# A minibinder for the dUTPase of Hydra vulgaris

The starting design is a 93-residue minibinder that rests against strands and loops of deoxyuridine 5'-triphosphate nucleotidohydrolase (dUTPase) from Hydra vulgaris.

Target sequence: MKTVKITDTKGWSLYATKGSAAFDLRSTERVVILPYQRILISTGVFISQMDRDLQGWITSKSGLAIHNGITVLNSPGIIDSDYRNEIHVILYNSSIETYTVTVGQSIAQMTFVPVFFAERISWTVDKNKNSQMEIQSMLSDNERKGGFGSTGL

Starting binder: MIYDLSSATDDQLKVLALETVRAELPHAGRYEAGDTDVKRLSKDAWRVAIPAIDRADGKPRTLWLAAWILRGRLHLAVVAEDGPEPRITSAAR

Here is the predicted structure of the unmutated complex.
């Protein structure tokens, strides 16, 4: 059985119903987002443990998107299985109005998705126009450190 | 509220913030305003706080406004009528 263990420092409700595929991420902060601005918002949620073949996806809430022009800028925001820092949400205001986020407000949602790792296949070019593919051994499992921008600078 | 100003002084913002409250809040007359406070957040953004007494219950409130320059014009908006100071985005420039 695949597992994810979460530390939720605020104790807010995560899943809306038993059938929910995603849980709410809520703001720990009262924030005003000016038109066309973005902001990084704390959630108080940490991944304490996640199986190596899982990832987290942080996505926008449809109501915020359609009614207020508020979206998760890097949706889907990918959370690697070894990420242990506080989960943050990057909100973007695409509207001409200010938007106020209140403390405890649901601002995004998170789900867990299987990961299928790529394998690079090496090949050797035969100078007589024959080609062969040589399968390179799988890359070793590597643990990553850091947060925002650590992998995609 | 949108004003044809490409910059603003603290004194201008204090005046315009009261005007914005009156324009945006139909119940603005309930508030007895104290001394308005302006905090600059960046070159083009400010937080404006209007301490007030709500005449309906006698309790203190803070009216929070944001002010910002967008496309060469000054914008002001009421962003909260109570509660702690919000964290307001500032334009990067």

A binder loop, Pro86 through Thr89, runs alongside the target strand bearing Val31, Val32 and Ile33, joined to it by backbone hydrogen bonds. Within this loop, Arg87 forms a salt bridge with target Glu29. The backbones of binder Asp82 and Pro84 bond to target Arg30, while binder strands place Trp68, Leu70 and Val79 against a patch made of target Val32, Leu34, Pro35, Tyr36 and Thr98.

All structures and binding effects here are model predictions, and experiments might show something different. Each round mutates the running best binder and is judged against it.

## The loop along the target strand

What does Arg71→Ala/Asp82→Ser/Arg87→Lys do to the starting design? The variant comes out behind in the prediction. Lys87 keeps the salt bridge to target Glu29 but loses hydrogen bonds to target Arg30 and Leu40. The backbone bonds from binder positions 82 and 79 to target Arg30 and Thr100 also go, as does position 71's faint contact with target Tyr36. The thinner hydrogen bonding may explain the result, though no single mutation can be blamed.

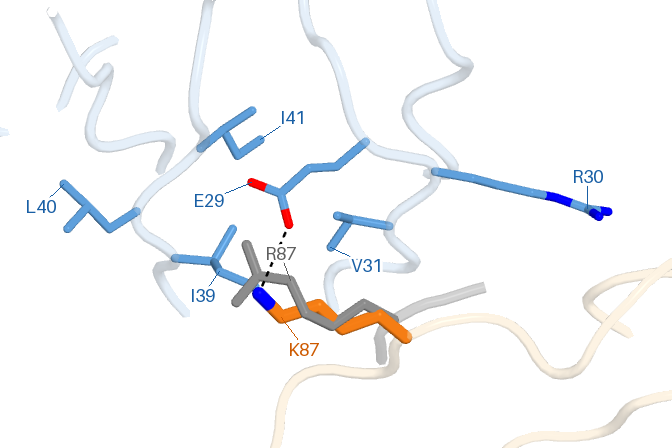
Arg87→Lys, with the old side chain gray, the new one orange, and target residues including Glu29, Ile39 and Leu40 blue. Dashes in these pictures mark polar contacts in a single prediction; the discussion ignores those that don't recur across predictions.

How does the loop respond to Pro86→Gln/Ser90→Gln? This pair is computed to be strongly unfavorable. Pro86 had rested on target Arg30 and Val32, whereas Ser90 only grazed target Gln37. The variant cannot be placed reliably on the target, so there are no new contacts to read, but the more engaged proline is the likelier loss.

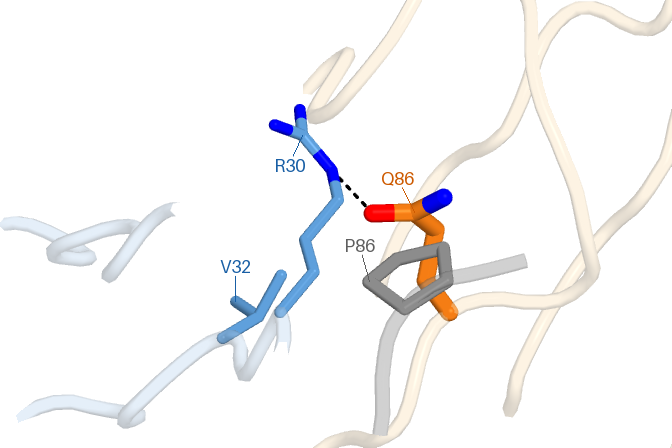
Pro86→Gln beside target Arg30 and Val32.

What follows from Pro51→Arg/Ile88→Phe, one mutation in a strand and one in the loop? The design outperforms the start in silico and becomes the running best. Position 51 has no lasting contact with the target in either form. Ile88 touched target Val32 and Leu34, while Phe88 touches only Val32, and binder Trp68 also leaves Leu34. An aromatic ring may cover the valine better, or the binder's strand may benefit from losing a proline; the contacts do not settle it.

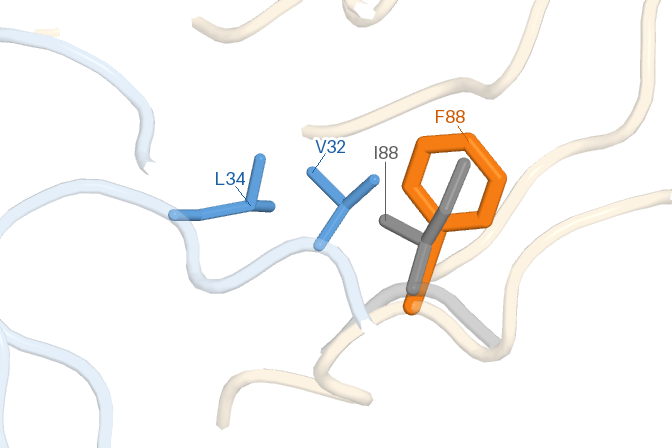
Ile88→Phe with target Val32 and Leu34.

Where does Ala45→Leu/Gly83→Gln/Phe88→Met take this design? It is expected to be a much weaker binder. No dependable bound arrangement emerges. Previously, Phe88 lay on target Val32, and the small Ala45 and Gly83 just reached target Leu34 and Arg30, respectively. Crowding, lost glycine flexibility and removal of the ring are all possible causes.

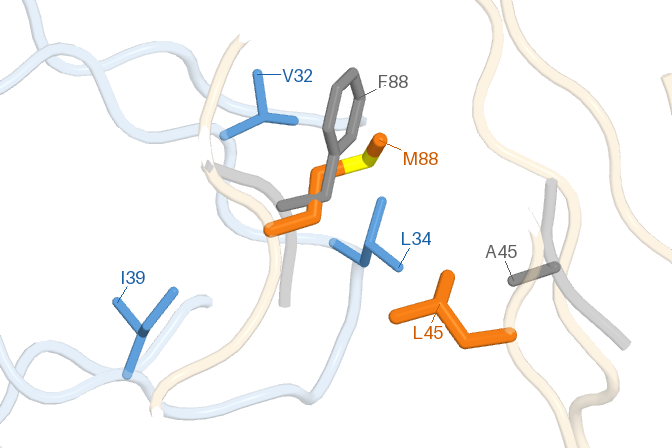
Phe88→Met and Ala45→Leu near target Val32, Leu34 and Ile39.

What is the effect of Thr89→Ser, which removes a methyl group? It is expected to enhance affinity and is carried forward. Like threonine, serine pairs its backbone with target Val32, hydrogen-bonds to the backbone of target Leu34, and sits against target Ile33 and Ile39. Only the packing against target Gln37 drops away. The hydroxyl seems to be the useful part, and it may fit more easily without the methyl.

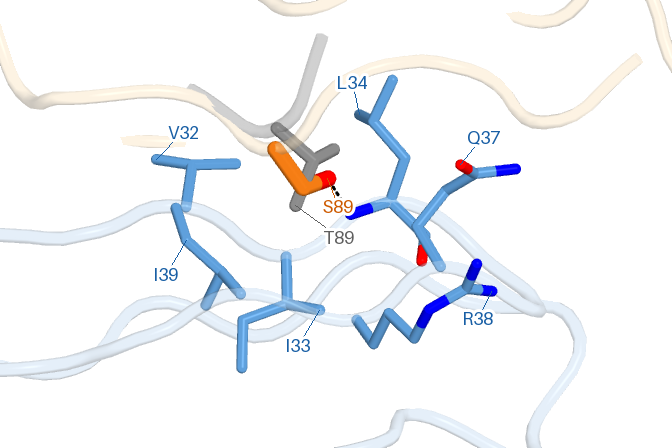
Thr89→Ser among target Val32, Ile33, Leu34, Gln37 and Ile39.

And if the same stretch receives Ser89→Lys/Ser90→Asn? The variant underperforms in silico. Lys89 gives up serine's hydrogen bonds and merely brushes target Ile39. Asn90 now lies against that isoleucine and bonds to the backbone of target Leu40, and binder Arg87 picks up contact with target Val31. These gains apparently fail to replace the close fit at position 89.

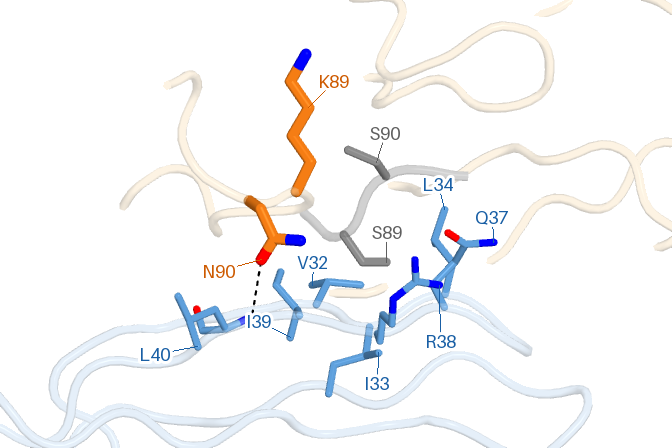
Ser89→Lys and Ser90→Asn with target residues including Val32, Leu34, Ile39 and Leu40.

## Around target Val32 and Arg30

How does Val79→Thr/Phe88→Ile fare? It is computed to be unfavorable. Val79, on a binder strand, had contacted target Val32 and Thr98 and bonded through its backbone to target Thr100. Threonine, similar in shape but more polar, retains only Val32. Ile88 recovers target Leu34, so touching that residue is no guarantee of improvement. Either mutation could account for the decline.

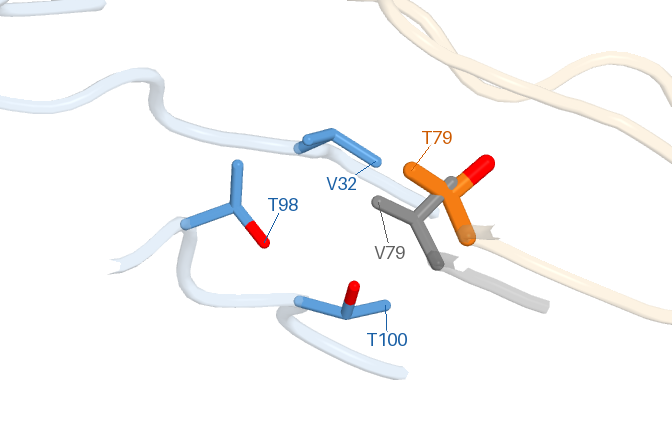
Val79→Thr facing target Val32, Thr98 and Thr100.

What comes of the loop mutations Asp82→Gly/Pro84→Asp/Ala91→Ser? The design comes out ahead in the prediction, and all three join the running best. Positions 82 and 84 still bond to target Arg30 through their backbones, while Ser91 loses alanine's backbone bond to target Gln37. The contacts therefore do not explain the gain. Glycine might ease the turn, and Asp84 might complement the arginine's positive charge, but neither is tested alone.

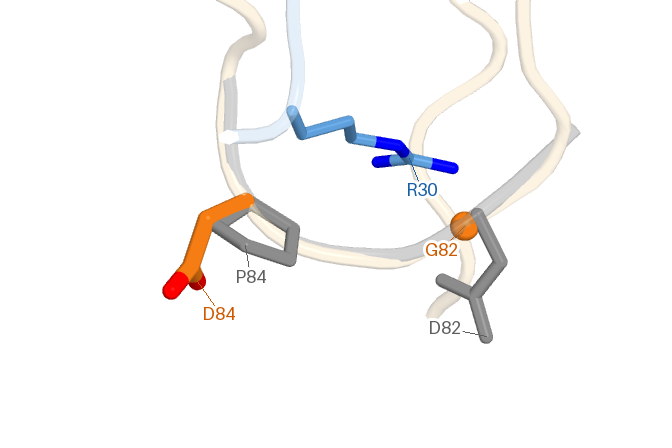
Asp82→Gly and Pro84→Asp next to target Arg30.

## From target Leu34 to Ile39

What happens with Ser89→Gln, a longer polar side chain? It is expected to reduce affinity. The hydrogen bonds to target Val32 and Leu34 disappear, and serine's packing against target Ile33, Gln37 and Ile39 dwindles to a glancing contact with Ile39. Lysine behaved similarly, which suggests that this site needs a short side chain with a hydroxyl close to the backbone.

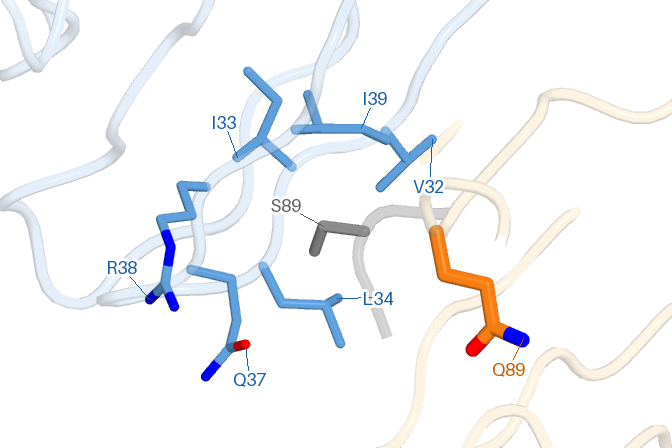
Ser89→Gln amid target Val32, Ile33, Leu34, Gln37 and Ile39.

How do the binder's strands take Ala45→Phe/Leu70→Met? The variant comes out behind in the prediction. Phe45 settles against target Leu34, which alanine hardly reached, and Met70 adds target Pro35 to leucine's contact with target Tyr36. These added contacts leave the outcome unexplained, although strain from the bulky ring or the cost of ordering methionine could contribute.

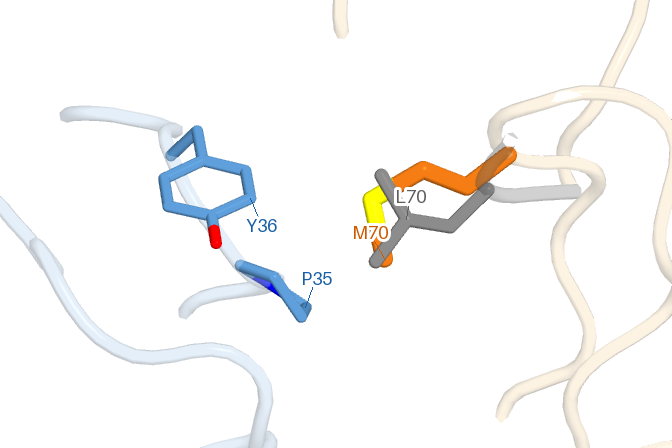
Leu70→Met against target Pro35 and Tyr36.

## The stretch from target Glu29 to Val32

What does Pro86→Gln do by itself? It underperforms by a wide margin in silico. Proline had lain across target Arg30, Val31 and Val32, and with glutamine the binder has no trustworthy placement. Here the effect belongs to position 86 alone. Proline's ring probably both supplies a compact nonpolar surface and holds the loop in shape for backbone pairing.

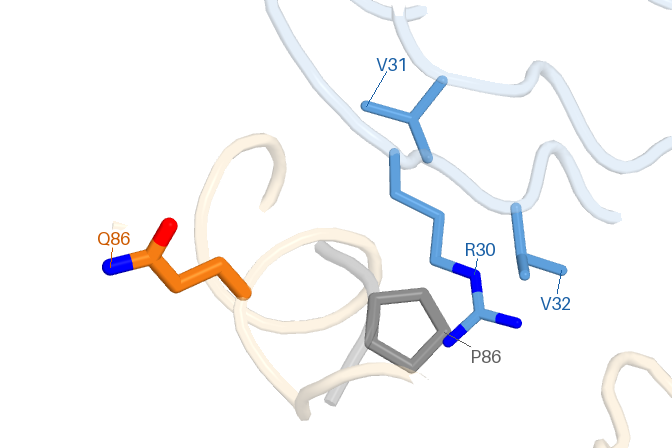
Pro86→Gln, overlaid on the earlier design's pose, with target Arg30, Val31 and Val32.

How does Arg87→Met, long but uncharged, compare? The result is expected to be a weaker binder. Met87 preserves the backbone pairing with target Arg30 and Val32 and still touches target Val31, but it loses target Glu29, Ile39 and Leu40. Binder Ser89 also parts from Ile39. Binder Arg93 takes over the salt bridge and the Leu40 bond, apparently without making up the difference.

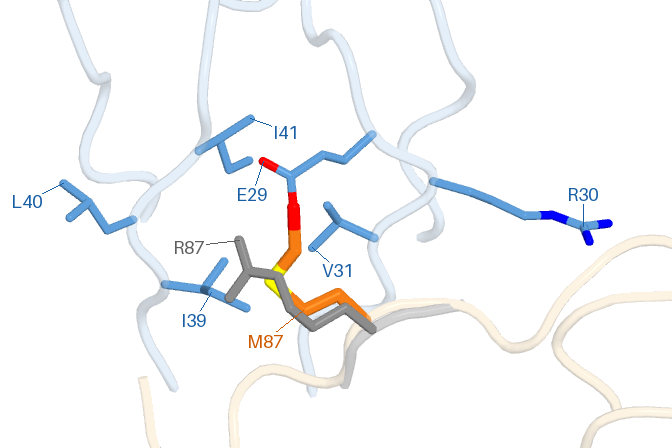
Arg87→Met near target Glu29, Val31, Ile39 and Leu40.

What about Arg71→Val/Asp84→Leu/Arg87→Lys? The combination is computed to be unfavorable. This time Lys87 reproduces arginine's contacts, and Leu84 keeps the backbone bond to target Arg30. Position 71 loses only marginal contact with target Tyr36 and Ile96, so the contacts offer little explanation. Lost charge at 71 or 84 could matter as much as the lysine.

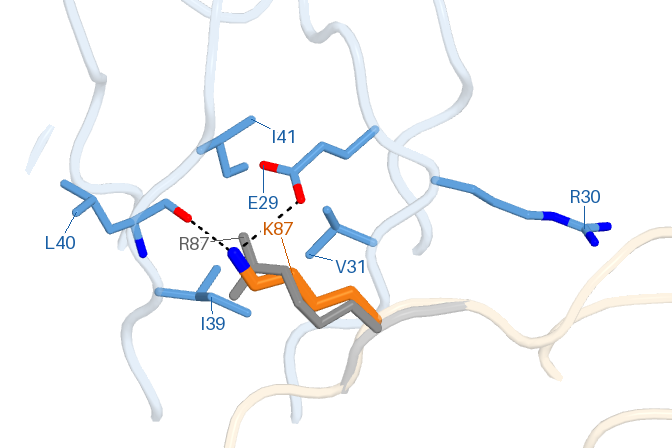
Arg87→Lys with target Glu29, Arg30, Val31, Ile39 and Leu40.

Where does Arg87→Leu/Phe88→Ala lead? It is expected to reduce affinity sharply. The prediction finds no convincing way to seat the variant. Leucine cannot make arginine's salt bridge to target Glu29, and alanine offers target Val32 far less surface than phenylalanine, so both may contribute.

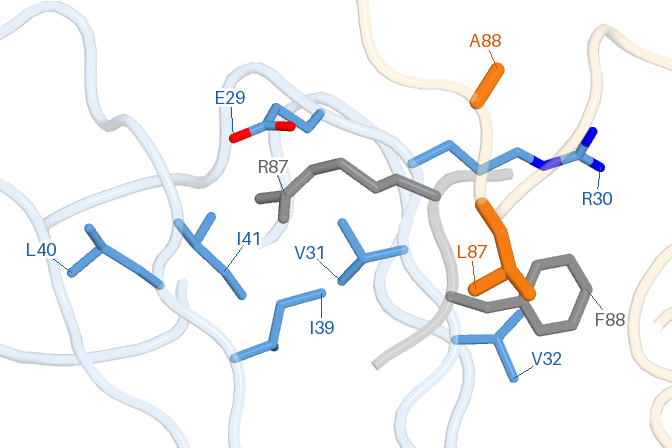
Arg87→Leu and Phe88→Ala, superimposed on the earlier design's pose, near target Glu29, Val32 and Ile39.

What results from Pro86→Gln/Arg87→Leu? The design comes out far behind in the prediction. Its position on the target is again uncertain, with the proline that covered target Arg30 through Val32 and the arginine that paired with target Glu29 both gone. Pro86→Gln alone already caused a large drop, so leucine's share is unknown.

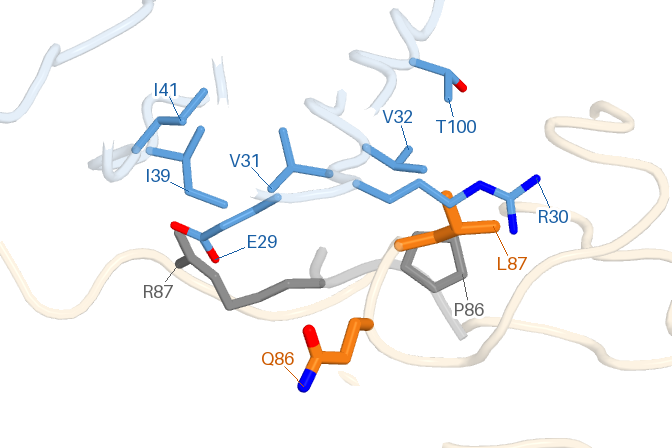
Arg87→Leu and Pro86→Gln, placed on the earlier design's pose, with target Glu29, Arg30, Val31 and Val32.

How does a small nonpolar replacement, Pro86→Ala, behave? It is computed to be highly unfavorable. Ala86 still meets target Arg30 but loses target Val31 and Val32, and binder Val79 loses its contacts with target Thr98 and Thr100. Since both alanine and glutamine do poorly, the missing proline ring is a better explanation than glutamine's size or polarity.

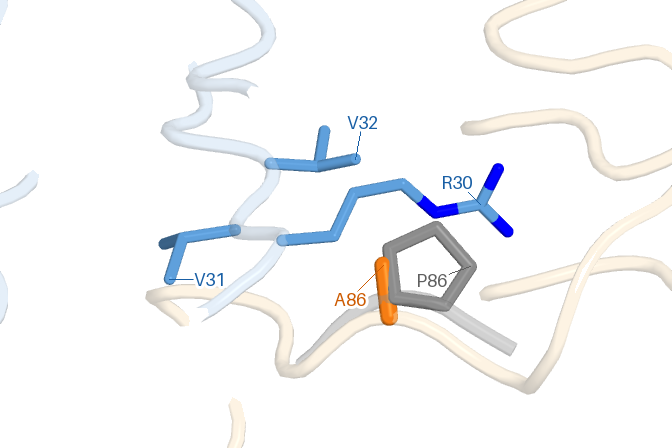
Pro86→Ala beside target Arg30, Val31 and Val32.

## The interface as a whole

The best design overall carries Pro51→Arg/Asp82→Gly/Pro84→Asp/Ile88→Phe/Thr89→Ser/Ala91→Ser. It comes out far ahead of the start in the prediction, and its interface is modelled with confidence.

Final binder: MIYDLSSATDDQLKVLALETVRAELPHAGRYEAGDTDVKRLSKDAWRVAIRAIDRADGKPRTLWLAAWILRGRLHLAVVAEGGDEPRFSSSAR

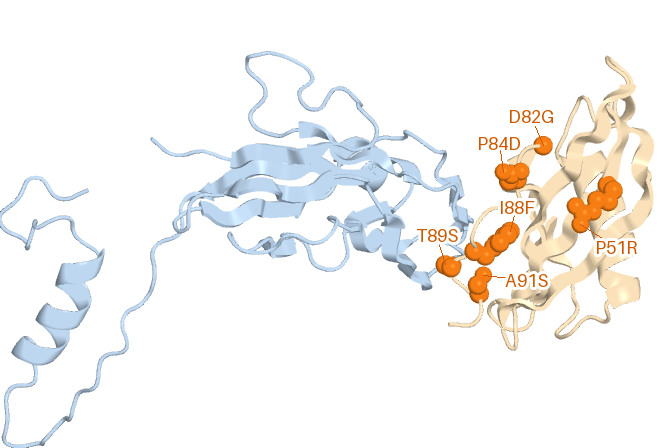
The final complex, with the target pale blue, the binder pale orange, and side chains that differ from the start as orange spheres.

The predictions favor a binder loop that pairs its backbone with target Arg30 and Val32. On that loop, they prefer proline at 86, arginine at 87 to reach target Glu29, Ile39 and Leu40, and a small hydroxyl side chain at 89, with serine ahead of threonine. Phenylalanine at 88, glycine at 82 and aspartate at 84 belong to favored combinations, though their individual worth is unresolved. Binder Trp68, Leu70 and Val79 supply nonpolar cover for the neighboring patch.

The predictions argue most strongly against replacing Pro86, and also against uncharged residues at 87 and long side chains at 89. Extra packing from binder positions 45 and 70, tried together, is also disfavored, so added contact is no sure route to stronger predicted binding.